# Editing an antibody Fv against a universal stress protein

The target was a universal stress protein from Planctomycetota.

Target sequence: MNWFAKKKVLVPVDFSEESFTAVDSALALVENASDLTIVYVLQDLSPMEPGELWQTVDSESRIKHAIKALRERLSDARYREVQMDVVIGDPGHEIAAVAEREGCDLIVLPSHGRTGIKRMLIGSVAERVVRLAHCPVLVLRS

Starting Fv, numbered sequentially along each chain: VH: EVQLQQSGPELVKPGASVKMSCKASGYTSTSDYMHWVKQKPGQGLEWIGYIKPSEGEIKYNEKFKGKATLTSDKSSSTAYMELSSLTSEDSAVYYCAREDVLGYWGQGTLVTVSA VL: DIVMTQSPATLSVTPGDRVSLSCRASQSLEISLHWYRQKSHESPRLLIKYDEIRQSGIPSRFSGSGSGSDFTLSINSVEPEDVGVYYCQNNANDNSTFGSGTKLEIK

Here is the predicted structure of the unmutated complex.
């Protein structure tokens, strides 16, 4: 198998333009759209700060809202068979964990995420994914 | 990863009560729903209710109100279900299952109601 | 209450077949239909969540489709290990309901 014939590719998204550009780039690498999985990691909403009341946010409502948003953003027919998942947790850890569980052979992500900090060579999530991943990581520069 | 360990099988008399447990371990999940599901031998799945300890919320399937009582102990990560006034119709396997989508299941507790 | 109707009740197939299992809700659902498989003598296992999202660790031969009141679980090449009973579940109205199940067996 040549290096460019990837069978399971993961792309984390955070609704930045760069993350969806990464989705399109990854789509060109796979044989079938169903070999591409996107993952949206929702921030873990825990613990209290001093003096604040404990509060638990309904995970199901957050996940349903995220799924709806992804379906709307990826409504074009070319995405119809692309797989998606929504998880809650620390982005770097969860992206690497999903890639390992799904047996991904490539993770594709932009160098910068939602913040768009352009003076940095690589964002904090991307740096953590590169350190934690079991498979190659392709970091896209714009 | 979440693991759910349920208490062992129960052989009980009609009219008695039984209380079973489900202990969650090995996880950092933010969701704390614990659901209970009944399955009679050779039959399908029947949702009993859930408990959400963080909010003190309990919801029952109307069919099981008065039959099942759900409680929990946050300090031990253990949920409990008590079944009262047992009849032969209560003989079943009872599963606990975790989160708002039942992604993690216990091994089941067999309850046999026999004279 | 929302009634979940599954068909067929039993499906006998040959390994390698593409199969489809049907689940119909008595009311329209929004992102709240889930699929489980229960093998003999085991706990149920989540396969597909929120209509179409494959649970982590589930083989890619499983896929979910449909919306509203009509849903399908597809297995694009059945393997012998897929024998079991498949249940759909709705959780749309805070009151979860399972379908009666479809038993998948090998001829």
């Amino acid at each position: 198998m040549n290096w460019f014939a990837k069978k399971k590719v993961l792309v984390p998204v955070d609704f930045s333009e760069e993350s969806f550009t990464a989705v399109d780039s990854a789509l060109a690498l796979v044989e079938n759209a169903s070999d591409l999985t996107i993952v949206y990691v929702l921030q873990d909403l825990s613990p209290m700060e001093p003096g604040e009341l404990w509060q638990t946010v309904d995970s199901e409502s957050r996940i349903k809202h995220a799924i709806k948003a992804l379906r709307e953003r990826l409504s074009d027919a070319r995405y119809r068979e692309v797989q998606m998942d929504v998880v809650i947790g620390d982005p770097g850890h969860e992206i690497a964990a999903v890639a390992e569980r799904e047996g991904c052979d490539l993770i594709v992500l932009p160098s910068h995420g939602r913040t768009g900090i352009k003076r940095m060579l690589i964002g904090s999530v991307a740096e953590r994914v590169v350190r934690l991943a079991h498979c190659p990581v392709l970091v896209l520069r714009s | 990863e979440v693991q759910l360990q349920q208490s062992g099988p129960e052989l009980v008399k009609p009219g008695a009560s039984v209380k079973m447990s489900c202990k969650a371990s090995g996880y950092t999940s933010t969701s704390d729903y614990m659901h209970w599901v009944k399955q009679k031998p050779g039959q399908g799945l029947e949702w009993i209710g859930y408990i959400k300890p963080s909010e003190g919320e309990i919801k029952y399937n109307e069919k099981f109100k008065g039959k099942a009582t759900l409680t929990s102990d946050k300090s031990s990560s253990t949920a409990y279900m008590e079944l009262s006034s047992l009849t032969s119709e209560d003989s079943a396997v009872y599963y606990c299952a975790r989160e708002d989508v039942l992604g993690y299941w216990g091994q089941g507790t067999l309850v046999t109601v026999s004279a | 209450d929302i009634v979940m109707t599954q068909s067929p009740a039993t499906l006998s197939v040959t390994p390698g077949d593409r199969v489809s299992l049907s689940c119909r809700a008595s009311q329209s659902l929004e992102i709240s239909l889930h699929w489980y498989r229960q093998k003999s003598h085991e706990s149920p296992r989540l396969l597909i969540k929120y209509d179409e999202i494959r649970q982590s660790g589930i083989p890619s031969r499983f896929s979910g489709s449909g919306s509203g009141s009509d849903f399908t679980l597809s297995i694009n090449s059945v393997e012998p290990e897929d024998v079991g009973v498949y249940y759909c579940q709705n959780n749309a109205n805070d009151n979860s309901t399972f379908g009666s199940g479809t038993k998948l067996e090998i001829k």

All structures and binding changes were predicted computationally, and none was measured experimentally.

## 1. Light S32 and N91

The edits were S to W at light position 32 and N to Y at light position 91, whose original residues grazed target K64 and E60, respectively. The variant was predicted to weaken binding greatly, so the starting design remained the reference. It could not be placed confidently on the target, perhaps because one or both rings lacked room.

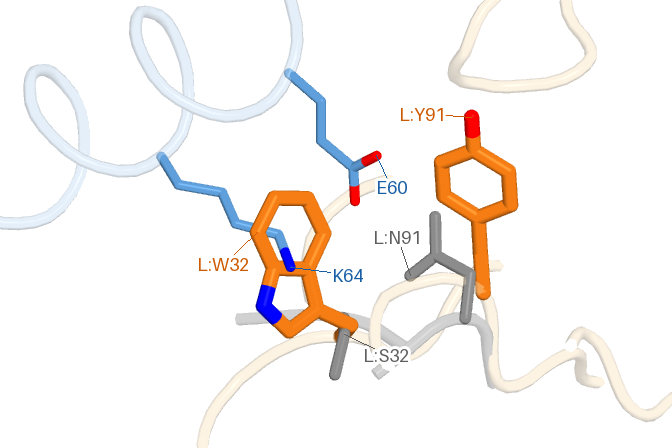
Light S to W at 32 and N to Y at 91, overlaid on the earlier pose near target E60 and K64, with old side chains gray, new ones orange and target residues blue. In every panel, a dashed line is a polar contact in that particular model; a bond that most other predictions lack is treated as absent in the text.

## 2. Light E30 and Y50

This variant changed E to H at light position 30 and Y to W at light position 50. The glutamate had formed a salt bridge with target K68, and the tyrosine had rested against target I63 and I67. The calculation strongly disfavored the pair. No reliable arrangement emerged; either the lost charge or the larger ring could have been responsible.

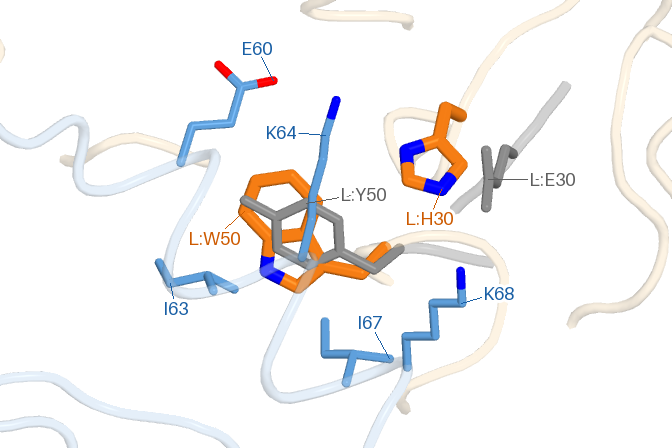
Light Y to W at 50 and E to H at 30, with target E60, I63, K64, I67 and K68.

## 3. Heavy I58 and D100

The edits were I to T at heavy position 58, which lacked stable contacts, and D to N at heavy position 100, which brushed target S59. The predicted effect was positive, and both entered the reference. Heavy T58 stayed uninvolved, while heavy N100 lay against target E60, which also gained packing and a hydrogen bond from light Y50. Removing a negative charge beside that glutamate plausibly relieved repulsion, although neither edit was tested alone.

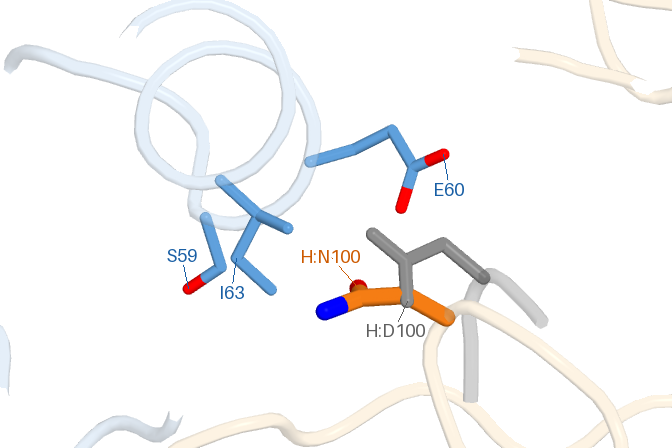
Heavy D to N at 100, with target S59, E60 and I63.

## 4. Light E30 and D51

Changing E to L at light position 30 and D to F at light position 51 replaced salt-bridge partners of target K68 and R71, respectively. The result was a far poorer predicted binder than the reference. Its placement was uncertain, possibly because hydrophobic side chains could not complement this basic stretch of helix.

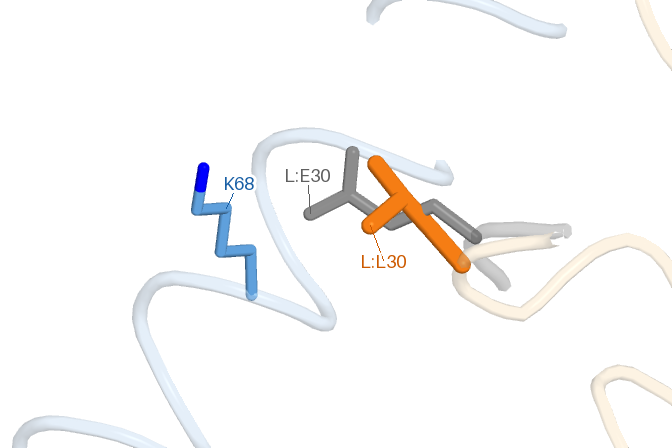
Light E to L at 30, overlaid on the earlier pose beside target K68.

## 5. Light Y50 and R54

Here Y to N at light position 50 accompanied R to S at light position 54. The tyrosine had contacted target E60, I63, K64, I67 and R71, and the arginine had hydrogen-bonded to target Q83. Binding was predicted to diminish sharply. No dependable complex was obtained. Asparagine probably covered the helix less well than a ring, but losing the arginine may also have mattered.

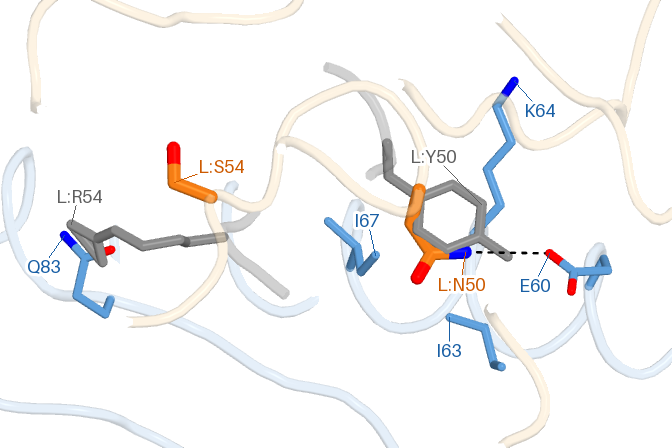
Light Y to N at 50 and R to S at 54, with target E60, I63, K64, I67 and Q83.

## 6. Heavy N100 and light E52

The edits were N to L at heavy position 100, which touched target E60, and E to D at light position 52, which packed and paired with target R71. Predicted binding was essentially unchanged, and the reference stood. The leucine met target S59 and E60, and the aspartate kept the salt bridge, although light D51 lost its own. Heavy position 100 apparently did not need an amide.

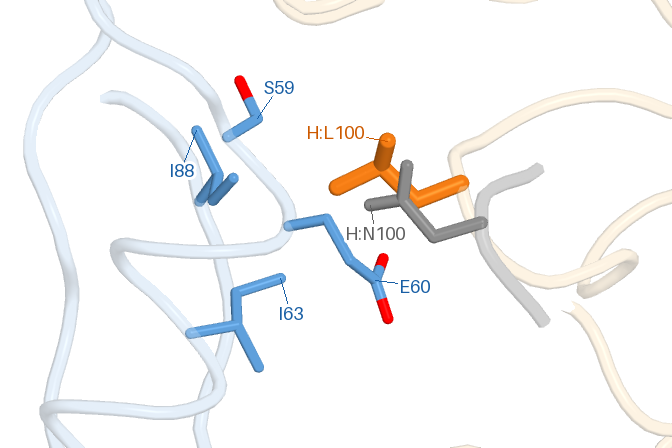
Heavy N to L at 100, with target S59, E60, I63 and I88.

## 7. Heavy T30

The single edit was T to S at heavy position 30, which skimmed target I88. The predicted effect was neutral, and threonine was retained. The Fv shifted: the serine made a backbone hydrogen bond with target Q55, and heavy Y27 reached target D44 and M48. Lost packing between light E52 and target R71 may have offset these gains.

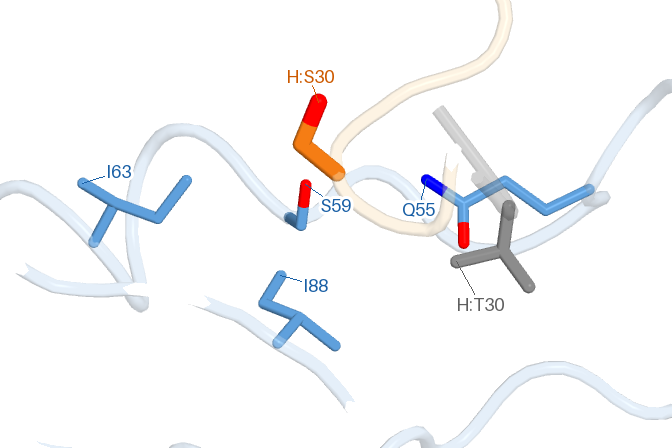
Heavy T to S at 30, with the old binder overlaid on the new pose near target Q55, S59, I63 and I88.

## 8. Light I31

This variant changed I to L at light position 31, which sat against target K64, I67 and K68. The edit was predicted to strengthen binding and joined the reference. Leucine kept the same partners, while light E30 and S32 gained hydrogen bonds to target K64, and light R54 paired with target E102. Light Y50 and D51 lost some contacts. Leucine's different branching may have let neighboring residues settle more favorably.

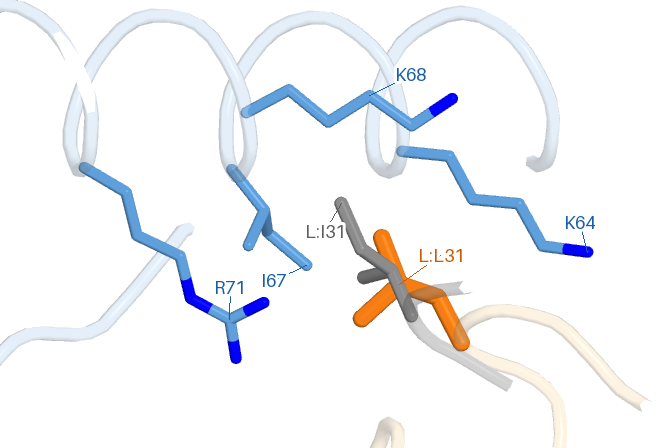
Light I to L at 31, with target K64, I67, K68 and R71.

## 9. Heavy S31

The edit was S to R at heavy position 31, in marginal contact with target S59. The calculation showed no clear preference, so serine stayed. The arginine found no lasting partner, which probably left its charge unused.

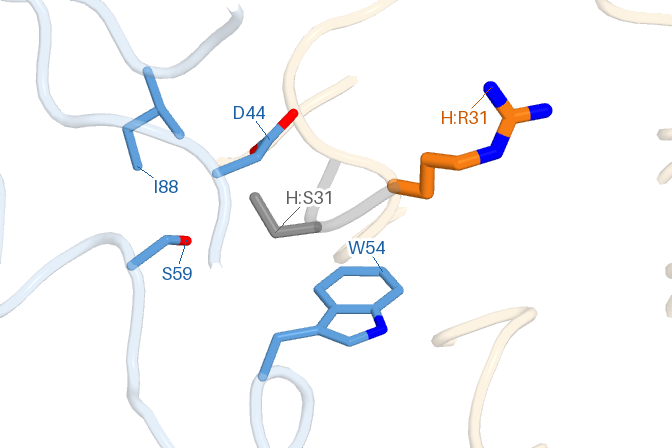
Heavy S to R at 31, with target D44, W54, S59 and I88.

## 10. Heavy S31 and N100

This variant combined S to Y at heavy position 31 with N to V at heavy position 100. Both old residues grazed target S59, and the asparagine also brushed target E60, I63 and I88. Predicted binding hardly moved, and neither edit was kept. The tyrosine made no persistent contact, while valine leaned on target E60 and I63, again suggesting that several uncharged residues suited heavy position 100.

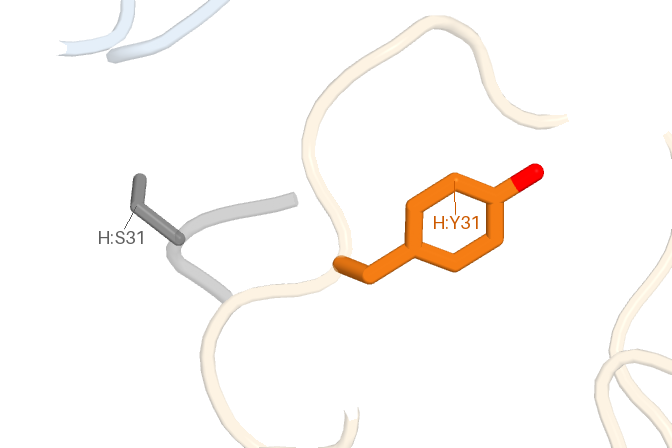
Heavy S to Y at 31, with the old binder overlaid on the new pose and no target residue near enough to draw.

## 11. Heavy S31 and light R54

The edits were S to D at heavy position 31, which lightly touched target S59, and R to I at light position 54, which was salt-bridged to target E102. The predicted effect was negative. The aspartate had no stable partner, and the isoleucine only grazed target Q83. Losing the salt bridge was a plausible cause, though the added acid could have contributed.

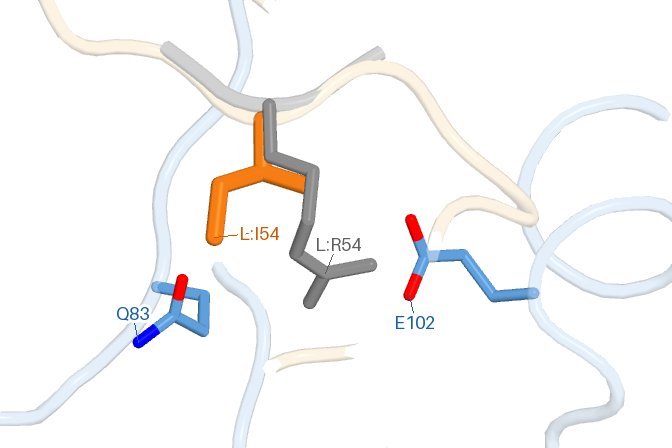
Light R to I at 54, with target Q83 and E102.

## 12. Heavy Y104 and light Y50

Y to E at heavy position 104 was paired with Y to F at light position 50. The heavy tyrosine had brushed target R101; the light one had hydrogen-bonded to target E60 and packed against it, I63 and I67. The variant was a comparable predicted binder and was not adopted. The new glutamate held no contact, while phenylalanine covered target I63, K64 and I67, suggesting that the ring mattered more than its hydroxyl.

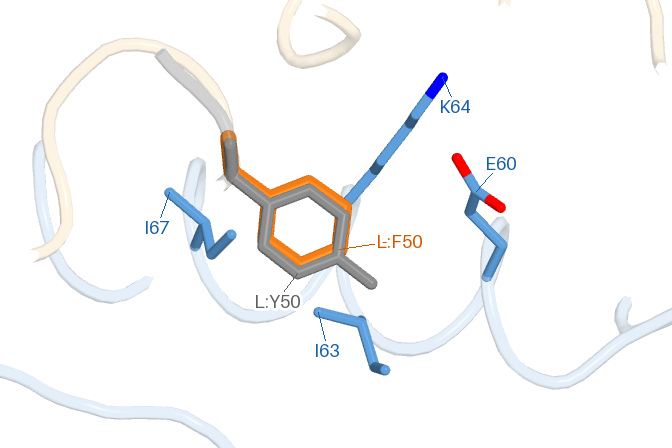
Light Y to F at 50, with target E60, I63, K64 and I67.

## 13. Heavy Y27 and Y104

The edits were Y to M at heavy position 27, which rested on target H93, and Y to G at heavy position 104, which skimmed target R101. The calculation disfavored this variant. The Fv moved, with methionine contacting target H93, A96, A97 and L132, while the light chain lost contacts with target I67, R101 and E102. Those losses may have outweighed the heavy chain's gains.

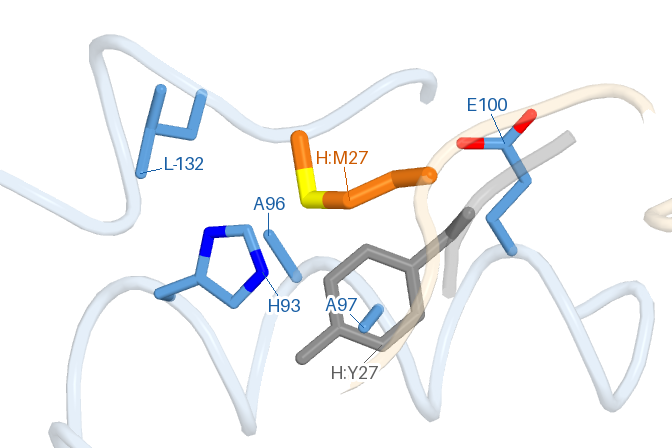
Heavy Y to M at 27, with the old binder overlaid on the new pose near target H93, A96, A97, E100 and L132.

## 14. Heavy T30 and D32

This variant changed T to N at heavy position 30, which hydrogen-bonded to target D44, and D to Y at heavy position 32, which lacked stable contacts. The pair was predicted to boost binding, and both were kept. The asparagine had no lasting partner, but the tyrosine lay against target I88 and hydrogen-bonded to its backbone. Heavy S29 and S31 also closed onto I88, although light R54 lost its salt bridge. Covering this hydrophobic residue probably helped, but the edits were not separated.

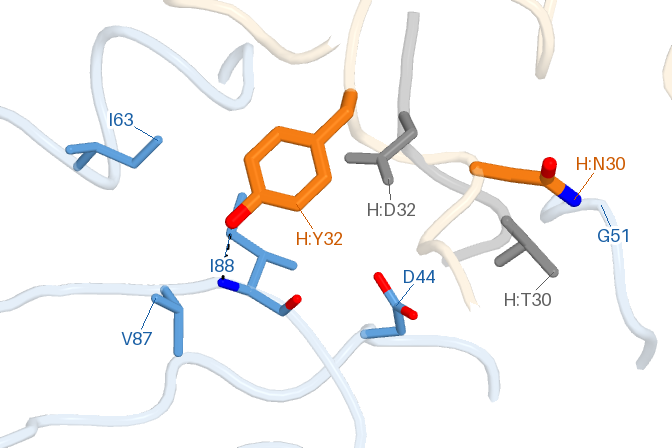
Heavy D to Y at 32 and T to N at 30, with target D44, G51, I63, V87 and I88.

## Final design and target preferences

The best design carried heavy N30, Y32, T58 and N100 with light L31. It was a far better predicted binder than the start, with a confidently modelled interface.

Final sequence: VH: EVQLQQSGPELVKPGASVKMSCKASGYTSNSYYMHWVKQKPGQGLEWIGYIKPSEGETKYNEKFKGKATLTSDKSSSTAYMELSSLTSEDSAVYYCARENVLGYWGQGTLVTVSA VL: DIVMTQSPATLSVTPGDRVSLSCRASQSLELSLHWYRQKSHESPRLLIKYDEIRQSGIPSRFSGSGSGSDFTLSINSVEPEDVGVYYCQNNANDNSTFGSGTKLEIK

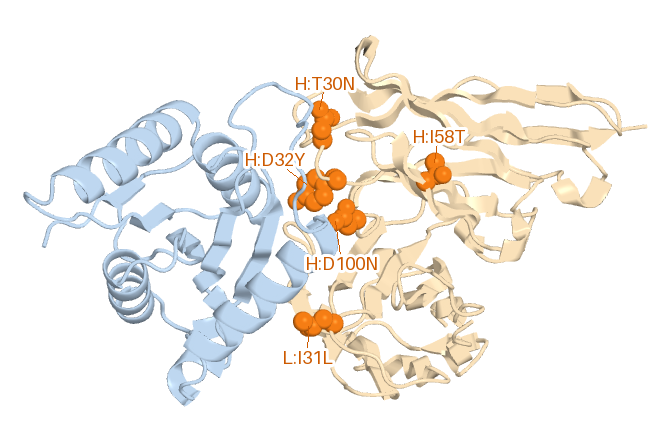
The final complex, with the target pale blue, the binder pale orange and side chains differing from the start as orange spheres.

Along the target helix spanning S59 to R71, the predictions favored leucine at light 31 and tyrosine or phenylalanine at light 50, flanked by acids at light 30 and 52 facing target K68 and R71. An uncharged residue at heavy 100 appeared to suit target E60. The favored design also placed tyrosines at heavy 27 and 32 against target H93 and I88, lysine at light 49 against target D85, and arginine at light 54 beside target Q83.

The predictions argued against removing the charges at light 30, 51 or 54, placing bulky rings at light 32 and 91, using tryptophan or asparagine at light 50, or combining heavy M27 with G104. All of these cautions came from paired edits, so individual contributions remained uncertain.